# Mutations in a minibinder against a bacterial transporter

The site on this bacterial transporter posed a mixed chemical problem: aromatic and proline rings lay beside positively charged side chains and exposed backbone. A binder had to cover nonpolar surface without stranding polar groups.

Target sequence, possibly a single domain: MNADKTPSLDGITLETIVTQLSESMGWEAMAAAVPVRCFTHDPSIKSSLKFLRRTPWARAKVEQLYLQHLRTAR

Starting 74-residue minibinder: DSDEEELSRLAQQAKEILKDDDIEVEDLIALYHFLRDAIRRVRKKGSGKRARRAIKRGKRLAKRVLALIIKKQQ

Modelled complex:
């Protein structure tokens, strides 16, 4: 297994997190929770990954949002 | 991690971001919001020596982030 595939959530990649969040709750809800520019201006998985990979404080908030989303998903 | 450790990490990340003139003002505003929120959570839990130190540093970095926001909006 590649270390990049196990970032901070038991083998869940940042790409998977952003993909699942955007598909399940949508970019608008993500921006409401974590109001970074990449979620409010032409949001995409690619642009979000570019920003989050270099921005640890924002990544941590998105990871927290994902964990909350998993707990309450349905 | 405790709220104190999260605040300390966020403050350190803010310090590193302040060296970067290329950061978007919207992302600085988001960072400022999260710093203020992290300080609030530590203050809510108590006033131990470690908590007071984390709050003091967090407030100092939040002021610097706010100053940069104001500068970029000119």

All structures and outcomes came from computation, not experiment. Each design was compared with its parent, the best design up to that point, and mutations were carried forward only where stated. Residues belong to the binder unless marked as the target's.

## Leu10Val and Phe34Tyr

This design had valine in place of Leu10 (helix 1), which grazed target Trp57, and tyrosine in place of Phe34 (helix 2), which lay against target Val34, Pro35, Trp57 and Lys61. It greatly underperformed in silico, with no reliable binding mode. Burying a hydroxyl may have been costly, although neither mutation was isolated.

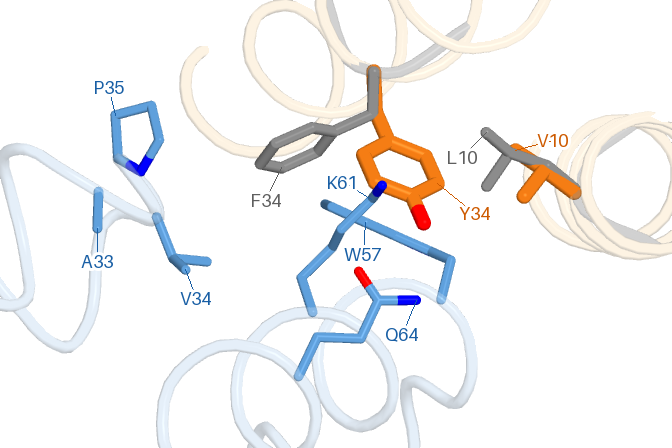
Tyrosine in place of Phe34 and valine in place of Leu10, overlaid on the parent's pose (old side chains gray, new orange), with target residues including Pro35, Trp57 and Lys61 in blue. Dashes in these pictures mark polar contacts in a single prediction; only those that persist from model to model count as bonds in the text.

## Asp27Phe and Leu31Ile

Helix 2 received phenylalanine in place of Asp27 and isoleucine in place of Leu31. Both original residues touched target Trp57; Asp27 also met target Phe51 and hydrogen-bonded to the backbone of target Arg37. The pair was computed to be strongly unfavorable. The binder's placement became uncertain, perhaps because phenylalanine could not form that bond.

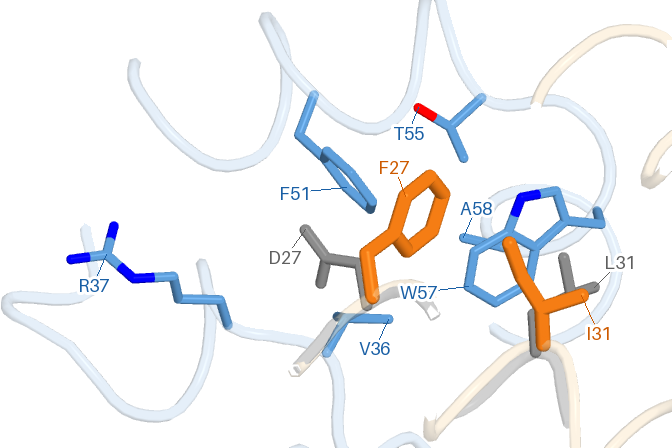
Phenylalanine in place of Asp27 and isoleucine in place of Leu31, overlaid on the parent's pose near target Arg37, Phe51 and Trp57.

## Asp22Glu and Glu26Gln

Glutamate stood in place of Asp22, a loop residue without steady target contact, and glutamine in place of Glu26 (helix 2), which rested against target Arg37 and formed a salt bridge with it. The design outperformed its parent in silico, and both mutations were carried forward.

Gln26 stayed against target Arg37 but traded the salt bridge for hydrogen bonds to target Thr40 and the backbone of target Pro35. An amide, unlike a carboxylate, can donate a hydrogen bond to a backbone carbonyl. This plausibly explained the gain, though Glu22, still without steady contact, was not tested separately.

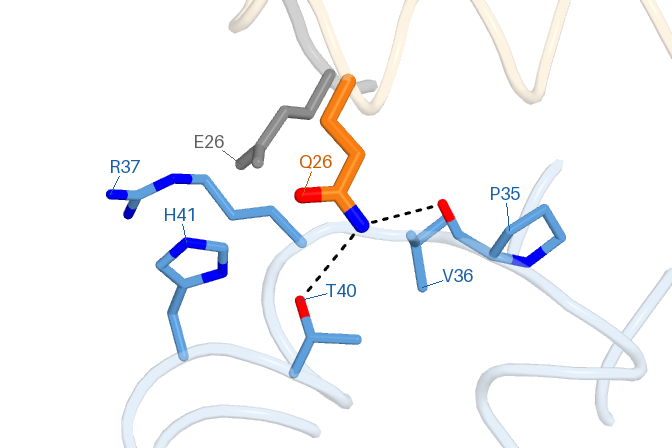
Glutamine in place of Glu26, with target Pro35, Arg37 and Thr40.

## Leu10Phe and Phe34Met

Phenylalanine in place of Leu10 accompanied methionine in place of Phe34. In the parent, both positions contacted target Trp57, and Phe34 also covered target Val34, Pro35 and Lys61. In silico, the design underperformed by a wide margin. No dependable complex emerged; flexible methionine may have replaced the flat ring poorly, or Phe10 may have caused crowding.

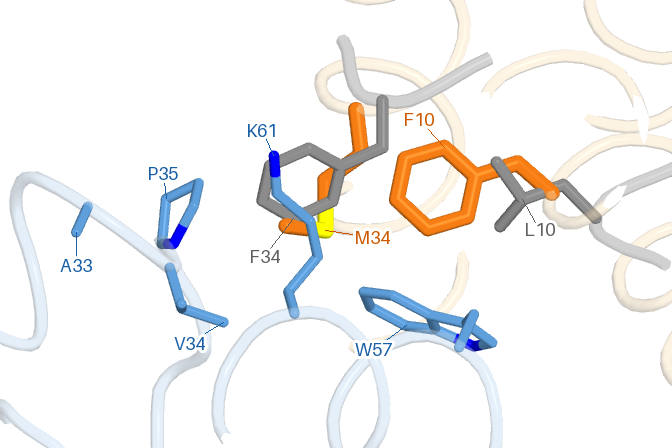
Methionine in place of Phe34 and phenylalanine in place of Leu10, near target Pro35, Trp57 and Lys61.

## Asp27Met and Leu31Tyr

Methionine in place of Asp27 and tyrosine in place of Leu31 altered neighbors of target Trp57. The combination was computed to be highly unfavorable and could not be positioned reliably. Loss of the aspartate's backbone hydrogen bond was one possible cause.

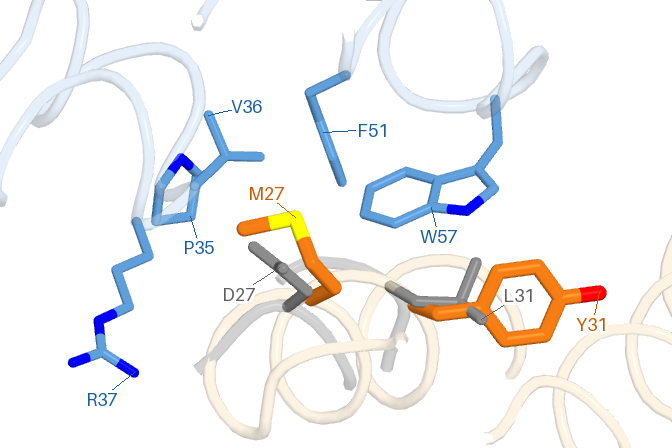
Methionine in place of Asp27 and tyrosine in place of Leu31, with target Arg37, Phe51 and Trp57.

## Asp27Leu and Arg41Leu

Leucine was introduced in place of both Asp27, the backbone partner of target Arg37, and Arg41 (helix 2), whose positive charge lay near target Lys61. This design underperformed severely in silico, leaving no credible arrangement. Any relief of charge repulsion was probably outweighed by losing the aspartate.

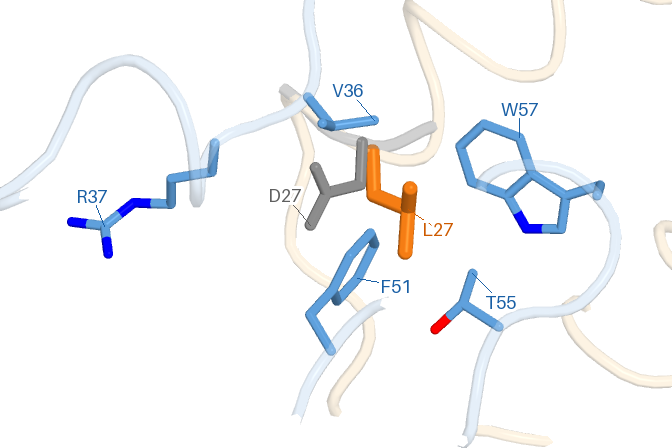
Leucine in place of Asp27, superimposed on the parent's pose beside target Arg37, Phe51 and Trp57.

## Ala30Val and Leu31His

The mutations were valine in place of Ala30 (helix 2), which nestled against target Pro35 and Trp57, and histidine in place of Leu31, beside the same tryptophan. Together they were computed to be very unfavorable. The binding geometry was unresolved, but branched valine may have been too bulky, or histidine too polar.

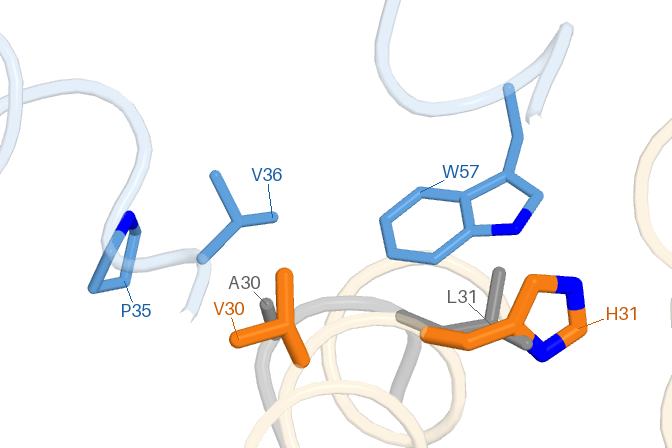
Valine in place of Ala30 and histidine in place of Leu31, with target Pro35, Val36 and Trp57.

## Glu6Asp and Asp27Lys

Aspartate in place of Glu6 (helix 1) shortened a residue that formed a salt bridge with target Lys61 and a hydrogen bond with target Gln64. Lysine in place of Asp27 reversed the charge beside target Arg37. The design underperformed sharply in silico and lacked a trustworthy pose. Repulsion from that arginine or the shorter reach of Asp6 could have contributed.

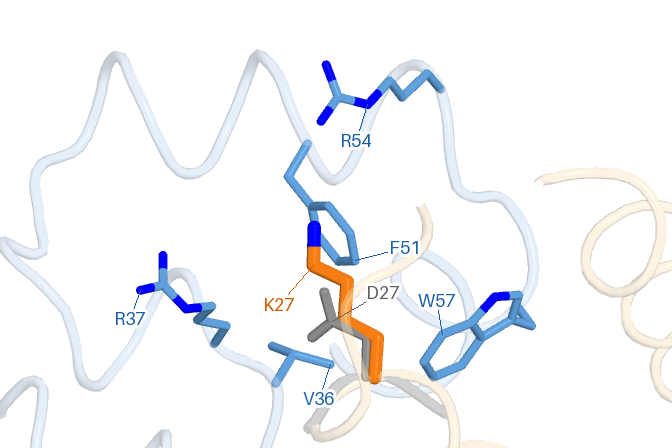
Lysine in place of Asp27, overlaid on the parent's pose near target Arg37, Phe51 and Arg54.

## Glu24Val and Ala30Arg

Valine stood in place of Glu24, a loop residue touching target Arg37, and arginine in place of Ala30, which faced target Pro35 and Trp57. These mutations were computed to be strongly unfavorable. No convincing complex formed, possibly because arginine could not fit a space occupied by a methyl group.

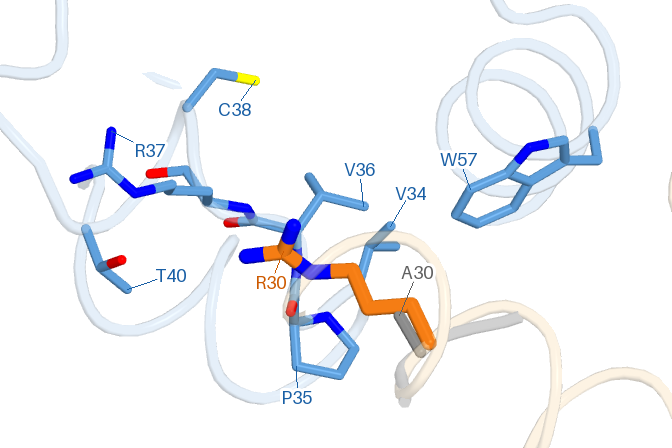
Arginine in place of Ala30, superimposed on the parent's pose among target Pro35, Arg37 and Trp57.

## Gln26Ala

Alanine in place of Gln26 truncated the side chain that engaged target Pro35, Arg37 and Thr40. By itself, this mutation greatly underperformed in silico. Placement became unreliable, suggesting that the glutamine's hydrogen bonds and packing had helped orient the binder.

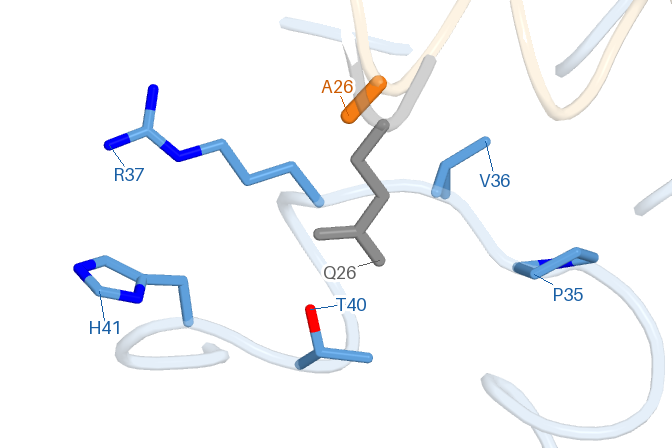
Alanine in place of Gln26, with target Pro35, Arg37 and Thr40.

## Ala30Gly

Glycine in place of Ala30 removed the methyl group lying against target Pro35 and Trp57. The mutation was computed to be highly unfavorable, with no well-defined binding mode. Glycine probably left a gap, destabilized helix 2, or both.

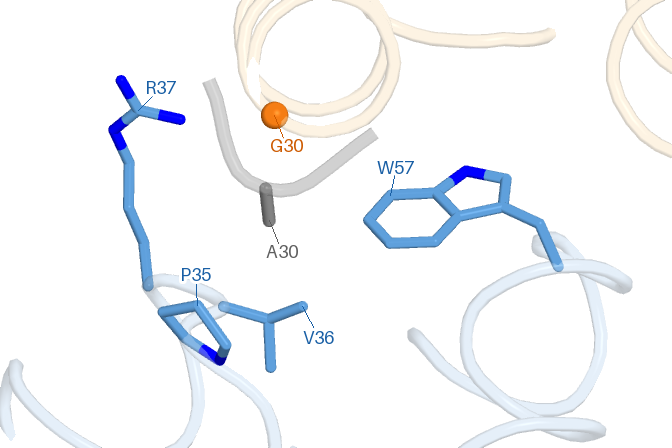
Glycine in place of Ala30, beside target Pro35 and Trp57.

## Leu31Phe

Phenylalanine in place of Leu31 made an aliphatic neighbor of target Trp57 aromatic. The design outperformed its parent by a wide margin in silico and became the new parent. Phe31 kept the same partner, and its broad nonpolar ring likely fitted the indole better. The gain came even though Gln13 lost its hydrogen bond to the backbone of target Trp57.

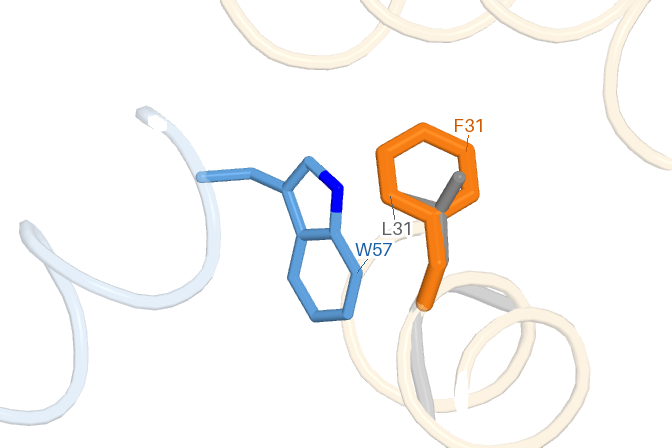
Phenylalanine in place of Leu31, with target Trp57.

## Gln13Ser and Asp27Gly

This design combined serine in place of Gln13 (helix 1), now only brushing target Pro56 and Trp57, with glycine in place of Asp27, still bonded to the backbone of target Arg37. It underperformed markedly in silico and had no dependable orientation. Glycine presumably sacrificed both the aspartate's contacts and some helix stability.

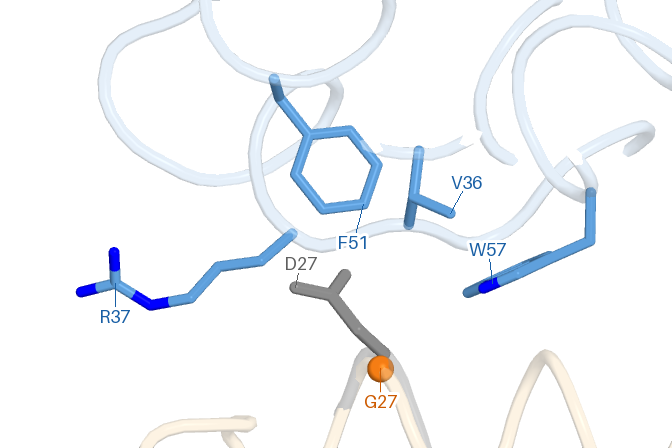
Glycine in place of Asp27, overlaid on the parent's pose near target Arg37, Phe51 and Trp57.

## Gln13Met and Gln26Lys

Methionine in place of Gln13, at the edge of target Pro56 and Trp57, came with lysine in place of Gln26, which hydrogen-bonded to target Pro35 and Thr40. The pair was computed to be very unfavorable. No reliable contacts could be assigned, but lysine may have been repelled by target Arg37.

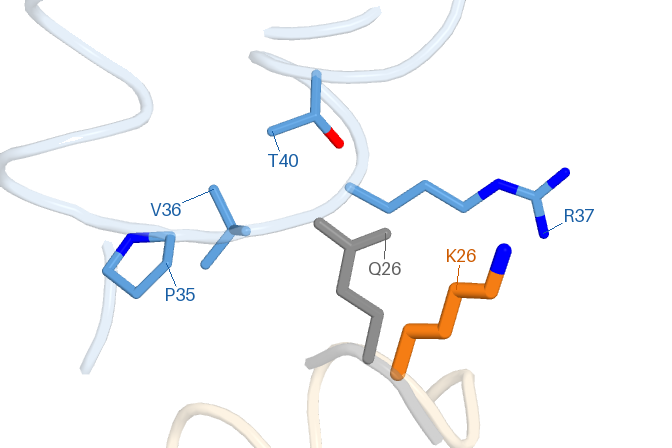
Lysine in place of Gln26, with target Pro35, Arg37 and Thr40.

## Arg9Phe and His33Met

Phenylalanine in place of Arg9 (helix 1) and methionine in place of His33 (helix 2) changed residues with no persistent target contact. In silico, the design outperformed its parent, and both mutations were kept.

Phe9 settled against target Pro56 and Trp57, and Met33 against target Pro35, while Asp27 lost contact with target Trp57. Wider coverage of nonpolar rings probably helped, although neither mutation could be credited alone.

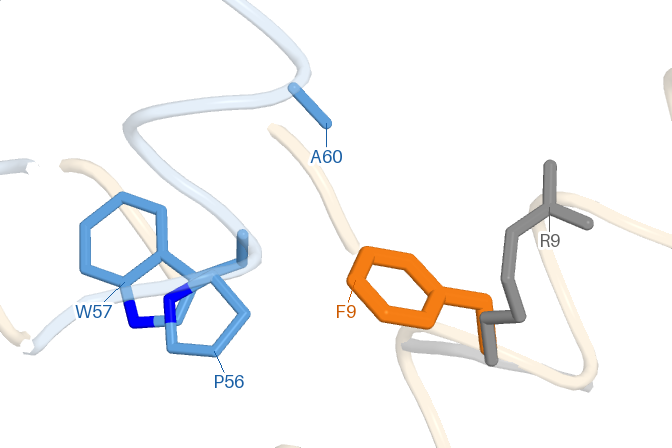
Phenylalanine in place of Arg9, with target Pro56, Trp57 and Ala60.

## Leu10Ile and Ile23Phe

Isoleucine stood in place of Leu10, and phenylalanine in place of the loop residue Ile23; both originals only skimmed target Trp57. The design performed about as well as its parent in silico, and the parent was retained. Ile10 made no steady contact, whereas Phe23 reached target Phe51, Thr55 and Trp57. The contacts did not explain the absence of a gain.

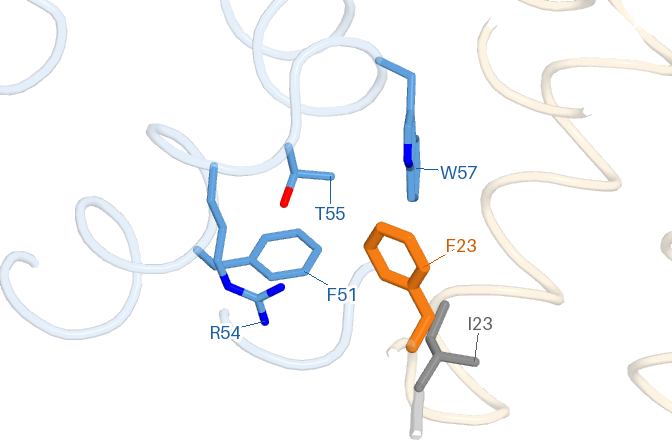
Phenylalanine in place of Ile23, with target Phe51, Thr55 and Trp57.

## The resulting design and what the predictions favored

The best design carried Phe9, Glu22, Gln26, Phe31 and Met33. It far outperformed the starting design in silico, and its interface was predicted with confidence.

Final sequence: DSDEEELSFLAQQAKEILKDDEIEVQDLIAFYMFLRDAIRRVRKKGSGKRARRAIKRGKRLAKRVLALIIKKQQ

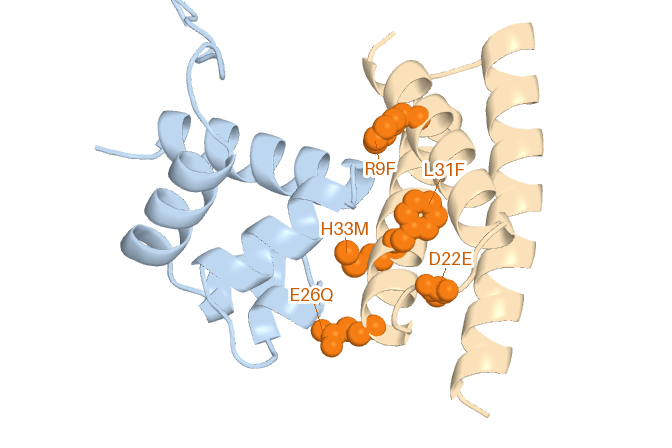
The whole final complex, with the target pale blue, the binder pale orange and side chains differing from the start as orange spheres.

The predictions favored an interface carried mainly by helix 2, with nonpolar cover over target Pro35, Pro56 and Trp57. This meant a small alanine at binder position 30 and phenylalanine at 31, both supported by single mutations, alongside the retained Phe34 and the jointly introduced Phe9 and Met33.

They also favored polar groups matched to the target's backbone: a neutral amide at position 26 for target Pro35 and nearby Thr40, and aspartate at 27 for target Arg37. Glu6 supplied a salt bridge to target Lys61.

The clearest changes to avoid were truncations of Gln26 or Ala30. The predictions also disfavored every design that replaced Asp27 or Phe34, enlarged Ala30, or put lysine beside target Arg37, although each of those carried a second mutation.